Shaping a minibinder against a MarR-type protein

The starting design is a 94-residue minibinder that lays its second helix across its target, an HTH MarR-type domain-containing protein. Every structure and binding outcome here is computed, and none is measured.

Target sequence: MADAEAPLAAIRSLPSWLLGRAAARGRALVADALAAEGMKMWHHVVLSAVRDLAPVAQADLGRSVGLDPKDLVGVLNDLQSAGLVLREPDPRDRRKNAVSLTDEGARLLTRCEKAAREANDELLAPLSPPERDRFMALLIRVSGTEA

Starting design: SLKKWKDMTPEEREAALKRAKKMRQEIKYAKKEVELLKEEIAAAKRMLRKAGGDGKKRKAYKKKIKRLKNDLEFAKMSYKQAINFYKFFLEEIS

Folding the sequences together gives this model.
Amino acid sequence: MADAEAPLAAIRSLPSWLLGRAAARGRALVADALAAEGMKMWHHVVLSAVRDLAPVAQADLGRSVGLDPKDLVGVLNDLQSAGLVLREPDPRDRRKNAVSLTDEGARLLTRCEKAAREANDELLAPLSPPERDRFMALLIRVSGTEA
Amino acid sequence: SLKKWKDMTPEEREAALKRAKKMRQEIKYAKKEVELLKEEIAAAKRMLRKAGGDGKKRKAYKKKIKRLKNDLEFAKMSYKQAINFYKFFLEEIS
């Protein structure tokens, strides 16, 4: 507080600055929660996509998550080594590999989802439930993410 | 899969152009976020050097730099993803 000089005080009152700080805090909380489960960012993204799409051809998975083949193979190797996914010849086209989720992969995702929800509850802890509802509505409007 | 450009009505083509414009804007935003995080890291590194032998300040800036580097890696990934989604969209409708 006392170290917030006058120029910094003006900047720190801007909505854009406050949104950036809240976002950084939220990302840190979620990242820490996922790390406690041993989950890396892209591995979480890919594993979630496998759950949503399985059984899914490896090329289709890459297109869905926005990874080129090389990056996707690296992530899938890590996930398979950890017992979280299976890669098998696609029953519909045995020249292709289909990716599916293992039971352990599903359990890990469930724990990660819970941990992420708890991290977001911590982020929003200063707000009452009605304030959270209003905050979310305002965030959707400001962010332009309304579907 | 999406309808090809050649098979789209004028209204569908207008929607596709609007979607493409939105995707290009997302790429621009993602790139800017990467640049801003690089600047924040550079600034934090300067503050670490200025902390000298103050152990508490040094520990705090090292922790901040580690966090910012993790944020930068996520931002770089989001930038790459935004580019790939745009390329995939153009390929799909071509």

At one end of the interface, the binder's D71 forms a salt bridge with the target's R27. In the middle, binder F74 rests on target R27 and M41, binder M77 and Q81 lean on target W42, and binder K80 pairs with the target's own D71. Binder Q81 and N84 hydrogen-bond to the target backbone at V65 and G66. Farther along, binder F85 and F88 cover target residues 63 to 66, and binder E91 pairs with target R63.

Each candidate makes several swaps in the parent, the best design so far. Swap positions always refer to the binder.

Would R to S at position 67, F to I at 74, M to R at 77 and F to L at 88 mature affinity? No, predicted affinity erodes sharply, and no reliable pose emerges. Two aromatic rings go, and a charge replaces the methionine on target W42. Lost hydrophobic packing is a plausible cause, though no one swap can be blamed.

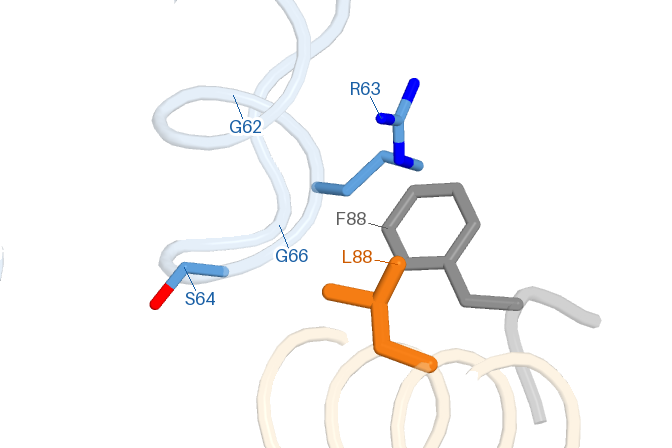
F to L at 88 beside target G62, R63, S64 and G66, with the old side chain gray, the new one orange and target residues blue. In every panel, a dashed line is a polar contact in that particular model; the text goes by what most predictions agree on, which may be fewer bonds.

Would R to V at position 67, E to F at 73, F to L at 85 and E to D at 91 hurt the binder's grip? Yes, the modelled grip is far weaker, with no settled placement. The parent's F85 covers target S64 to G66 and its E91 reaches target R63. Both become smaller, but without a pose their part in the loss is unclear.

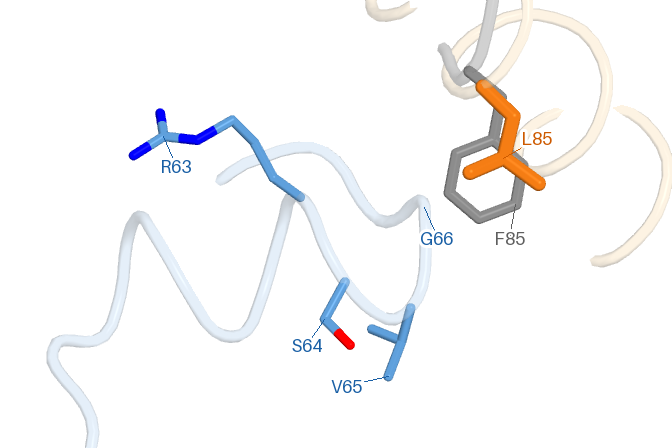
F to L at 85, with target R63, S64, V65 and G66.

Do K to R at position 32, R to H at 67, N to Q at 70 and F to Q at 88 leave binding unchanged? No, predicted binding goes up, and this candidate becomes the parent. Where binder R67 only grazed target A28, H67 sits against A28 and D32 and hydrogen-bonds to D32. Binder Q88 gives up the ring's contact with target G66 but bonds to the backbone of R63. Binder Q70 brushes target A31, while R32 makes no lasting contact.

The pose also shifts, bringing binder F74 onto target W42 and binder M77 onto target L67 and D71. The new hydrogen bonds and fuller central packing may share the credit.

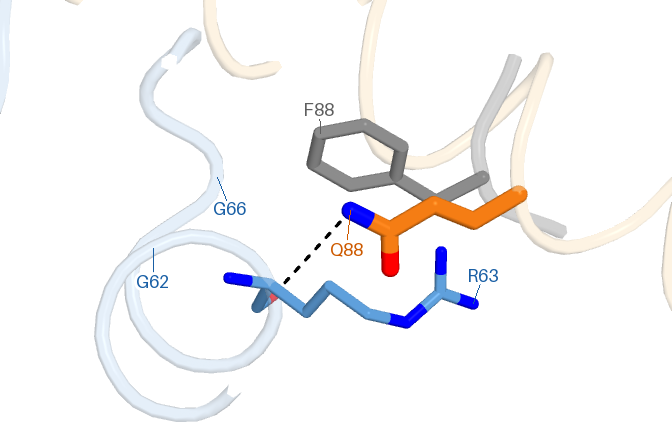
F to Q at 88, with target G62, R63 and G66.

Do K to E at position 56, K to G at 64, D to F at 71 and M to E at 77 help or harm? They harm predicted binding badly, leaving no trustworthy pose. Binder position 71 can no longer form its salt bridge with target R27, and position 77 would bring an acid up to target W42, L67 and D71. Glycine may also loosen the helix.

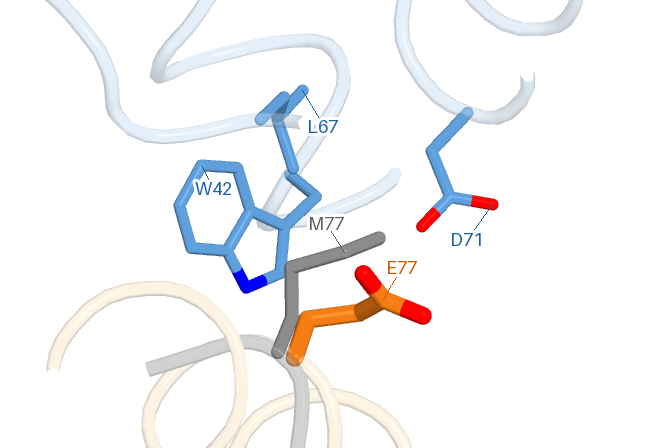
M to E at 77, with target W42, L67 and D71.

Do E to L at position 33, K to Y at 64, Q to E at 70 and K to D at 80 weaken the interaction? Yes, greatly, in a prediction that finds no convincing complex. The first three positions have little or no target contact in the parent. The likeliest suspect is position 80, where an acid replaces the lysine paired with target D71.

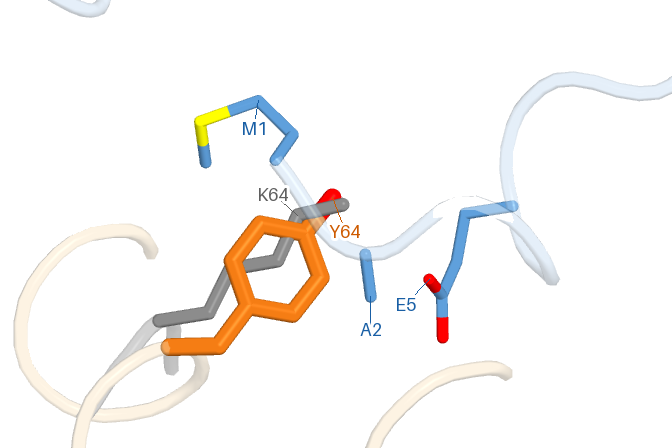
K to Y at 64, with target M1, A2 and E5.

What is the expected outcome of H to K at position 67, F to D at 74 and S to F at 78? Binding probably stays about the same, and the parent is kept. Binder K67 loses the histidine's contacts, and the salt bridge to target R27 disappears. Binder D74 still touches target M41 and W42, though without the backbone hydrogen bond to W42. Binder F78 now covers those two residues, where serine only grazed W42, so the new ring may offset the losses.

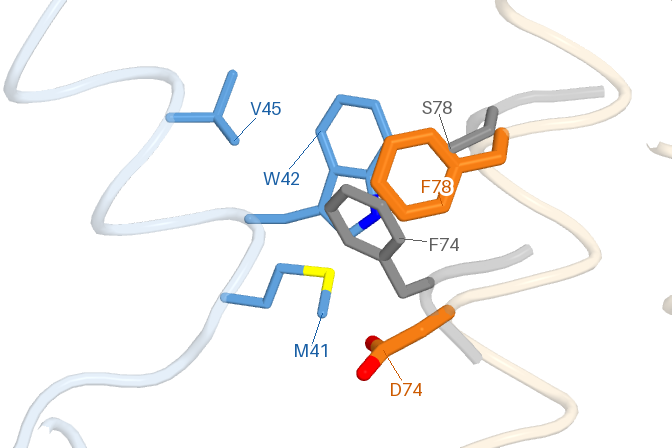
F to D at 74 and S to F at 78, with target M41, W42 and V45.

Would K to R at position 56, N to E at 84 and E to R at 92 count as affinity-maturing? No, computed affinity falls. Binder E84 still touches target G66 but loses the hydrogen bond, as glutamate lacks asparagine's donor group. Reversing the charge at 92 removes a salt bridge that this parent makes with target R63. Position 56 stays off the interface, so the two lost bonds are the likely cause.

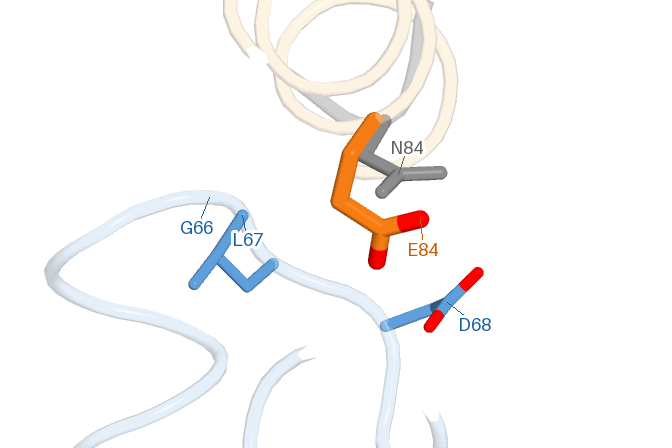
N to E at 84, with target G66, L67 and D68.

Would E to D at position 73, K to R at 80, F to L at 85 and E to D at 92 loosen the grip? No, the predicted grip improves, making this the new parent. Binder D73 gains a salt bridge with target K40, and D92 keeps the one with R63. Binder R80 lies against target D71 as well as pairing with it, while L85 touches only target G66.

Binder N84 and Q88 lose some contact, but the center gains: binder M77 reaches target V75, S78 hydrogen-bonds to W42, and Q81 meets L67. The helix seems to seat better there. Leucine at 85 also appeared in an earlier losing candidate, so its effect is hard to judge apart from its companions.

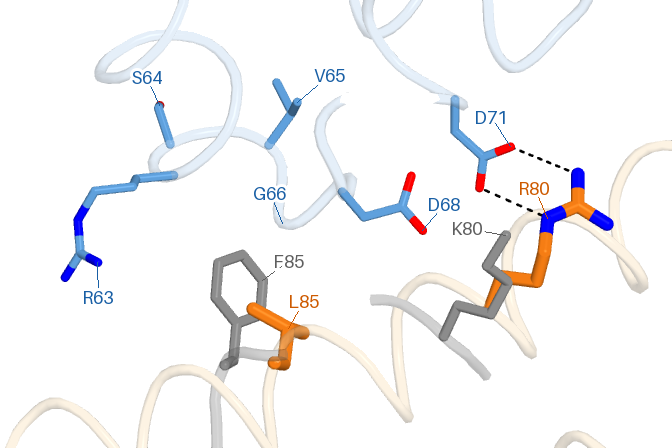
F to L at 85 and K to R at 80, with target R63 to G66, D68 and D71.

Is binding unchanged by R to K at position 32, Q to N at 70, R to K at 80 and L to F at 85? No, predicted binding goes down. These reversions restore binder F85's broad cover of target S64 to G66, and binder K80 still pairs with target D71. But binder N70 no longer brushes the target, and the three new central contacts vanish, which suggests they matter more than extra cover at 85.

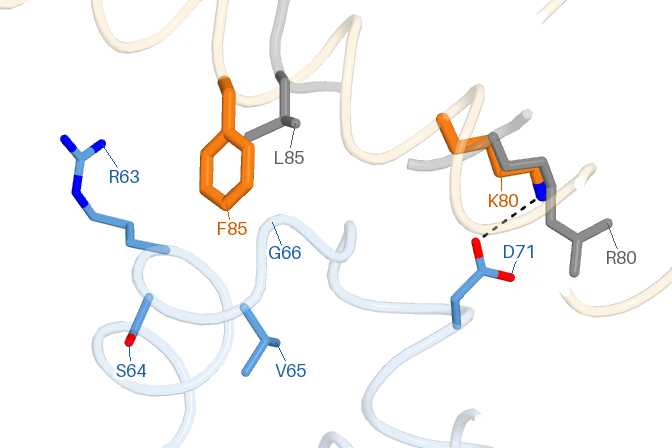
L to F at 85 and R to K at 80, with target R63 to G66 and D71.

Do Q to N at position 70, D to E at 73, R to K at 80 and Q to N at 88 help or harm? They harm modelled binding. In a shifted pose, binder K80 pairs with target D68 and D71, while binder N88 and E91 engage target R63. Yet binder E73 misses target K40, and the same three central contacts go. Extra polar bonds at the edge apparently cannot make up for that.

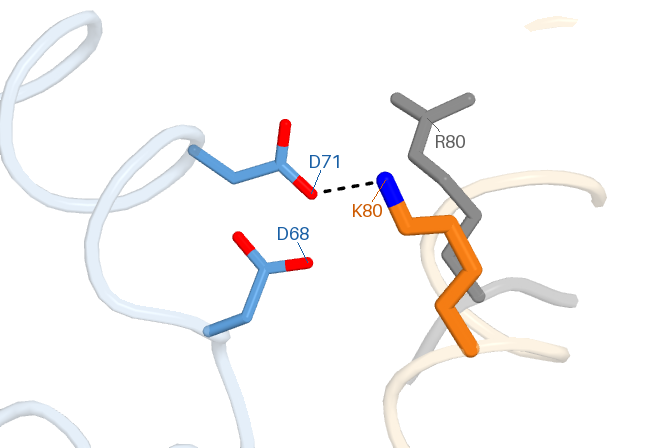
R to K at 80, with target D68 and D71.

Do H to D at position 67, D to L at 73, N to S at 84 and Q to R at 88 weaken the interaction? Yes, severely, and no dependable pose is predicted. On the parent's geometry, binder D67 would face target D32 and binder R88 would approach target R63, both like-charge pairings. The swaps also remove the acid paired with target K40 and the amide bonded to G66.

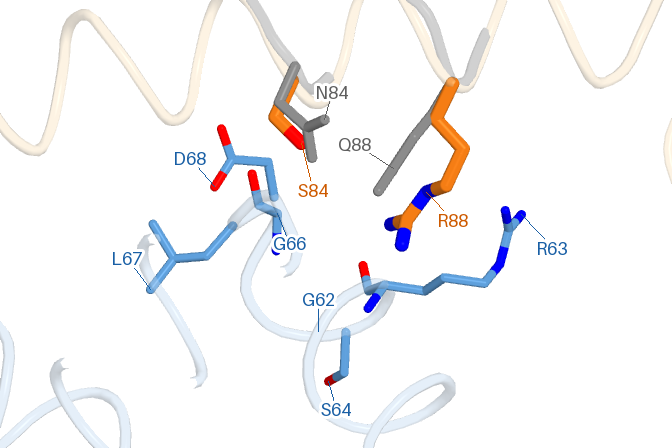
N to S at 84 and Q to R at 88, laid onto the parent's pose beside target G62 to S64 and G66 to D68.

What should we expect from H to T at position 67, S to F at 78, Q to Y at 81 and N to Q at 84? Probably much poorer binding, as the model cannot place the binder with confidence. All four original residues hydrogen-bond to the target. Phenylalanine at 78 was tolerated in different company, but tyrosine at 81 may crowd target W42, and a longer amide at 84 may overshoot G66.

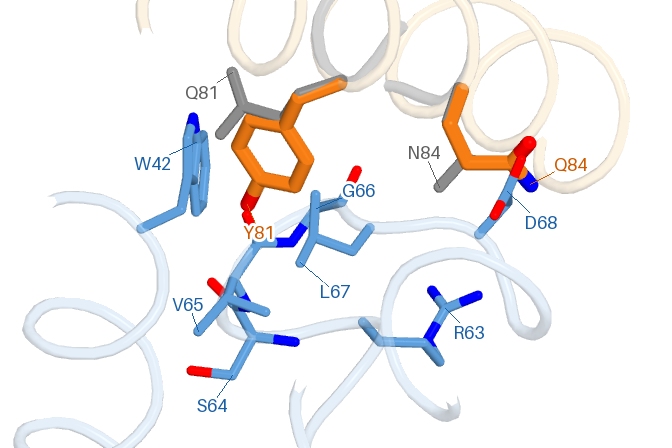
Q to Y at 81 and N to Q at 84, laid onto the parent's pose beside target W42 and R63 to D68.

Would A to K at position 42, Q to N at 70, A to M at 75 and R to K at 80 mature affinity? No, predicted affinity drops steeply. Binder K42 and M75 make no lasting target contact. The pose shifts and binder E33 pairs with target R27, but the three central contacts are lost again. That has happened each time N70 and K80 return together, so their effects cannot be separated. The contacts do not explain why this drop is larger.

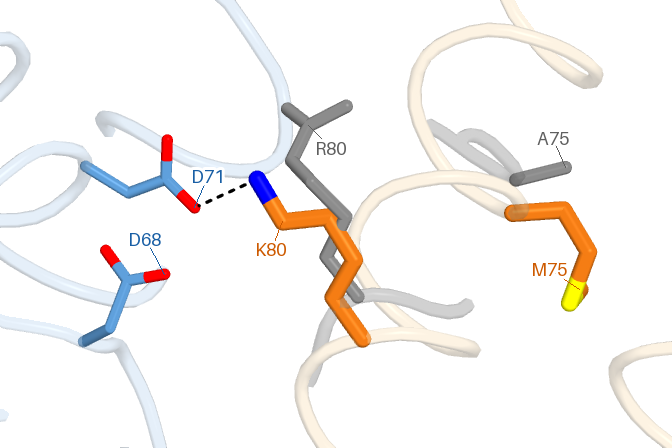
R to K at 80 and A to M at 75, with target D68 and D71.

Would E to N at position 33, D to M at 73, F to W at 74 and N to I at 84 hurt the grip? Yes, it is predicted to be far weaker, with no credible pose. Binder M73 cannot form a salt bridge with target K40, and the I84 side chain cannot hydrogen-bond to G66. Tryptophan may also fit poorly against target M41 and W42.

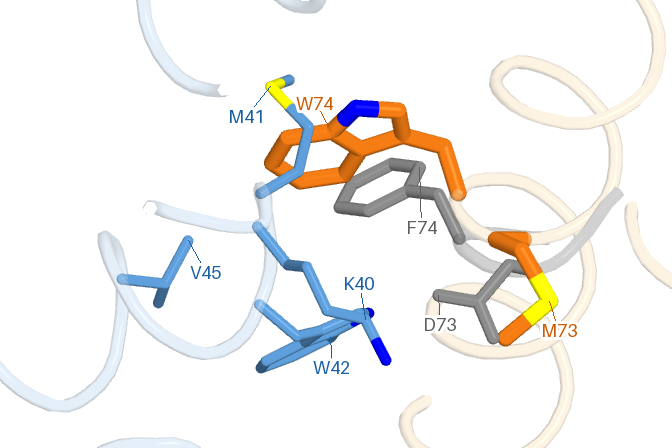
F to W at 74 and D to M at 73, laid onto the parent's pose beside target K40, M41, W42 and V45.

Do Y to D at position 29, I to L at 41 and Q to M at 88 leave binding as it is? No, computed binding rises, and the candidate takes over as parent. Binder Q88 only skimmed target G62 and R63, whereas M88 rests against R63, plausibly along the arginine's hydrocarbon stem. The other two swaps lie on the first helix, out of steady contact, but could contribute through the fold.

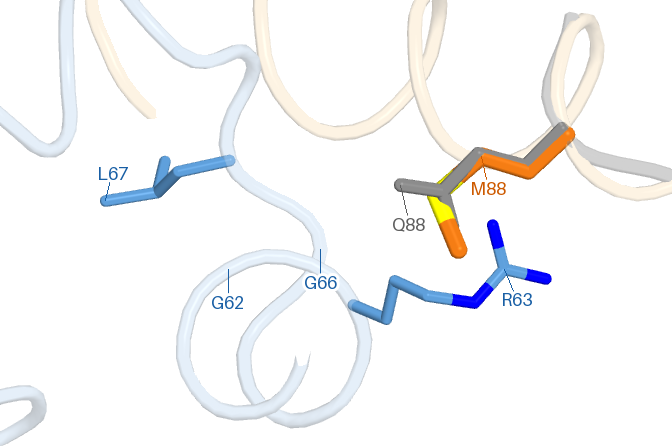
Q to M at 88, with target G62, R63, G66 and L67.

Do Q to L at position 70, Q to M at 81 and D to N at 92 help or harm? They do heavy harm in the prediction, which yields no reliable complex. Binder Q70 only brushes the target, but Q81 fits among target W42, G66 and L67 and bonds to the backbone of V65. Methionine's side chain cannot replace that bond, and neutral N92 cannot form a salt bridge with target R63. Either loss could matter.

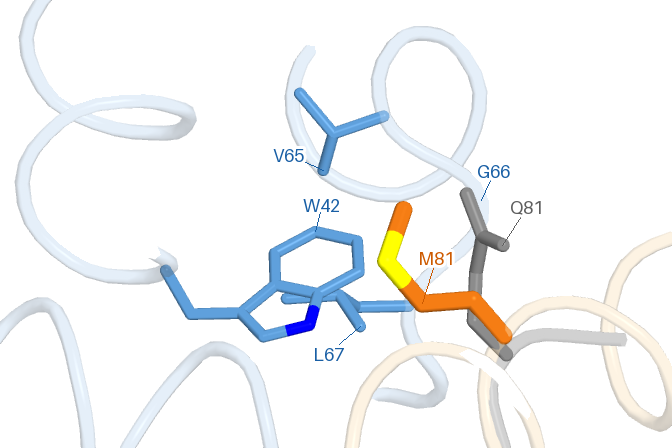
Q to M at 81, laid onto the parent's pose beside target W42, V65, G66 and L67.

The best design overall is the one that adds D29, L41 and M88 to the two earlier sets of accepted swaps. It is predicted to bind far better than the start, with a confidently modelled interface.

Final design: SLKKWKDMTPEEREAALKRAKKMRQEIKDAKREVELLKEELAAAKRMLRKAGGDGKKRKAYKKKIKHLKQDLDFAKMSYRQAINLYKMFLEDIS

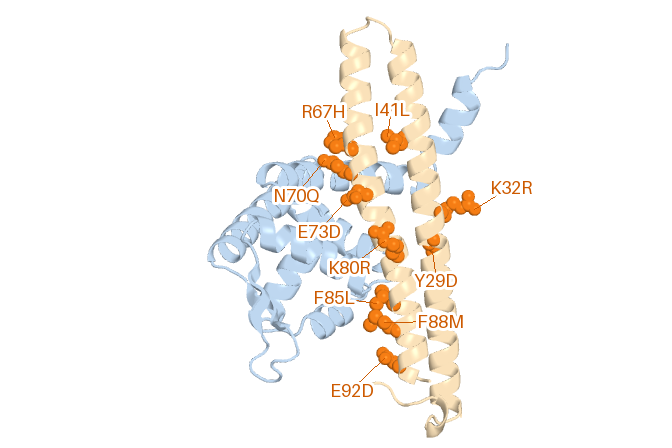
The final complex, with the target pale blue, the binder pale orange and side chains that differ from the start as orange spheres.

The predictions favor a helix seated closely on target W42. On the binder, that means methionine at 77 against target W42, L67 and V75, and phenylalanine at 74 with serine at 78, although aspartate and phenylalanine there fared similarly in one candidate. They also favor the amides of binder Q81 and N84, which bond to the target backbone at V65 and G66, with leucine at 85 and methionine at 88 packing on target G66 and R63.

Around this center, the favored design matches charges: binder K66 with target D32, binder D71 with target R27, binder R80 with target D71, and binder D92 with target R63. Binder H67 adds a hydrogen bond to target D32. Binder D73's bridge to target K40 looks less secure, as it is not among the final contacts.

Since the swaps came in groups, the cautions are inferences. The predictions argue against a charge at 77, replacing the amides at 81 and 84, setting like charges face to face, and shortening Q70 while returning to lysine at 80.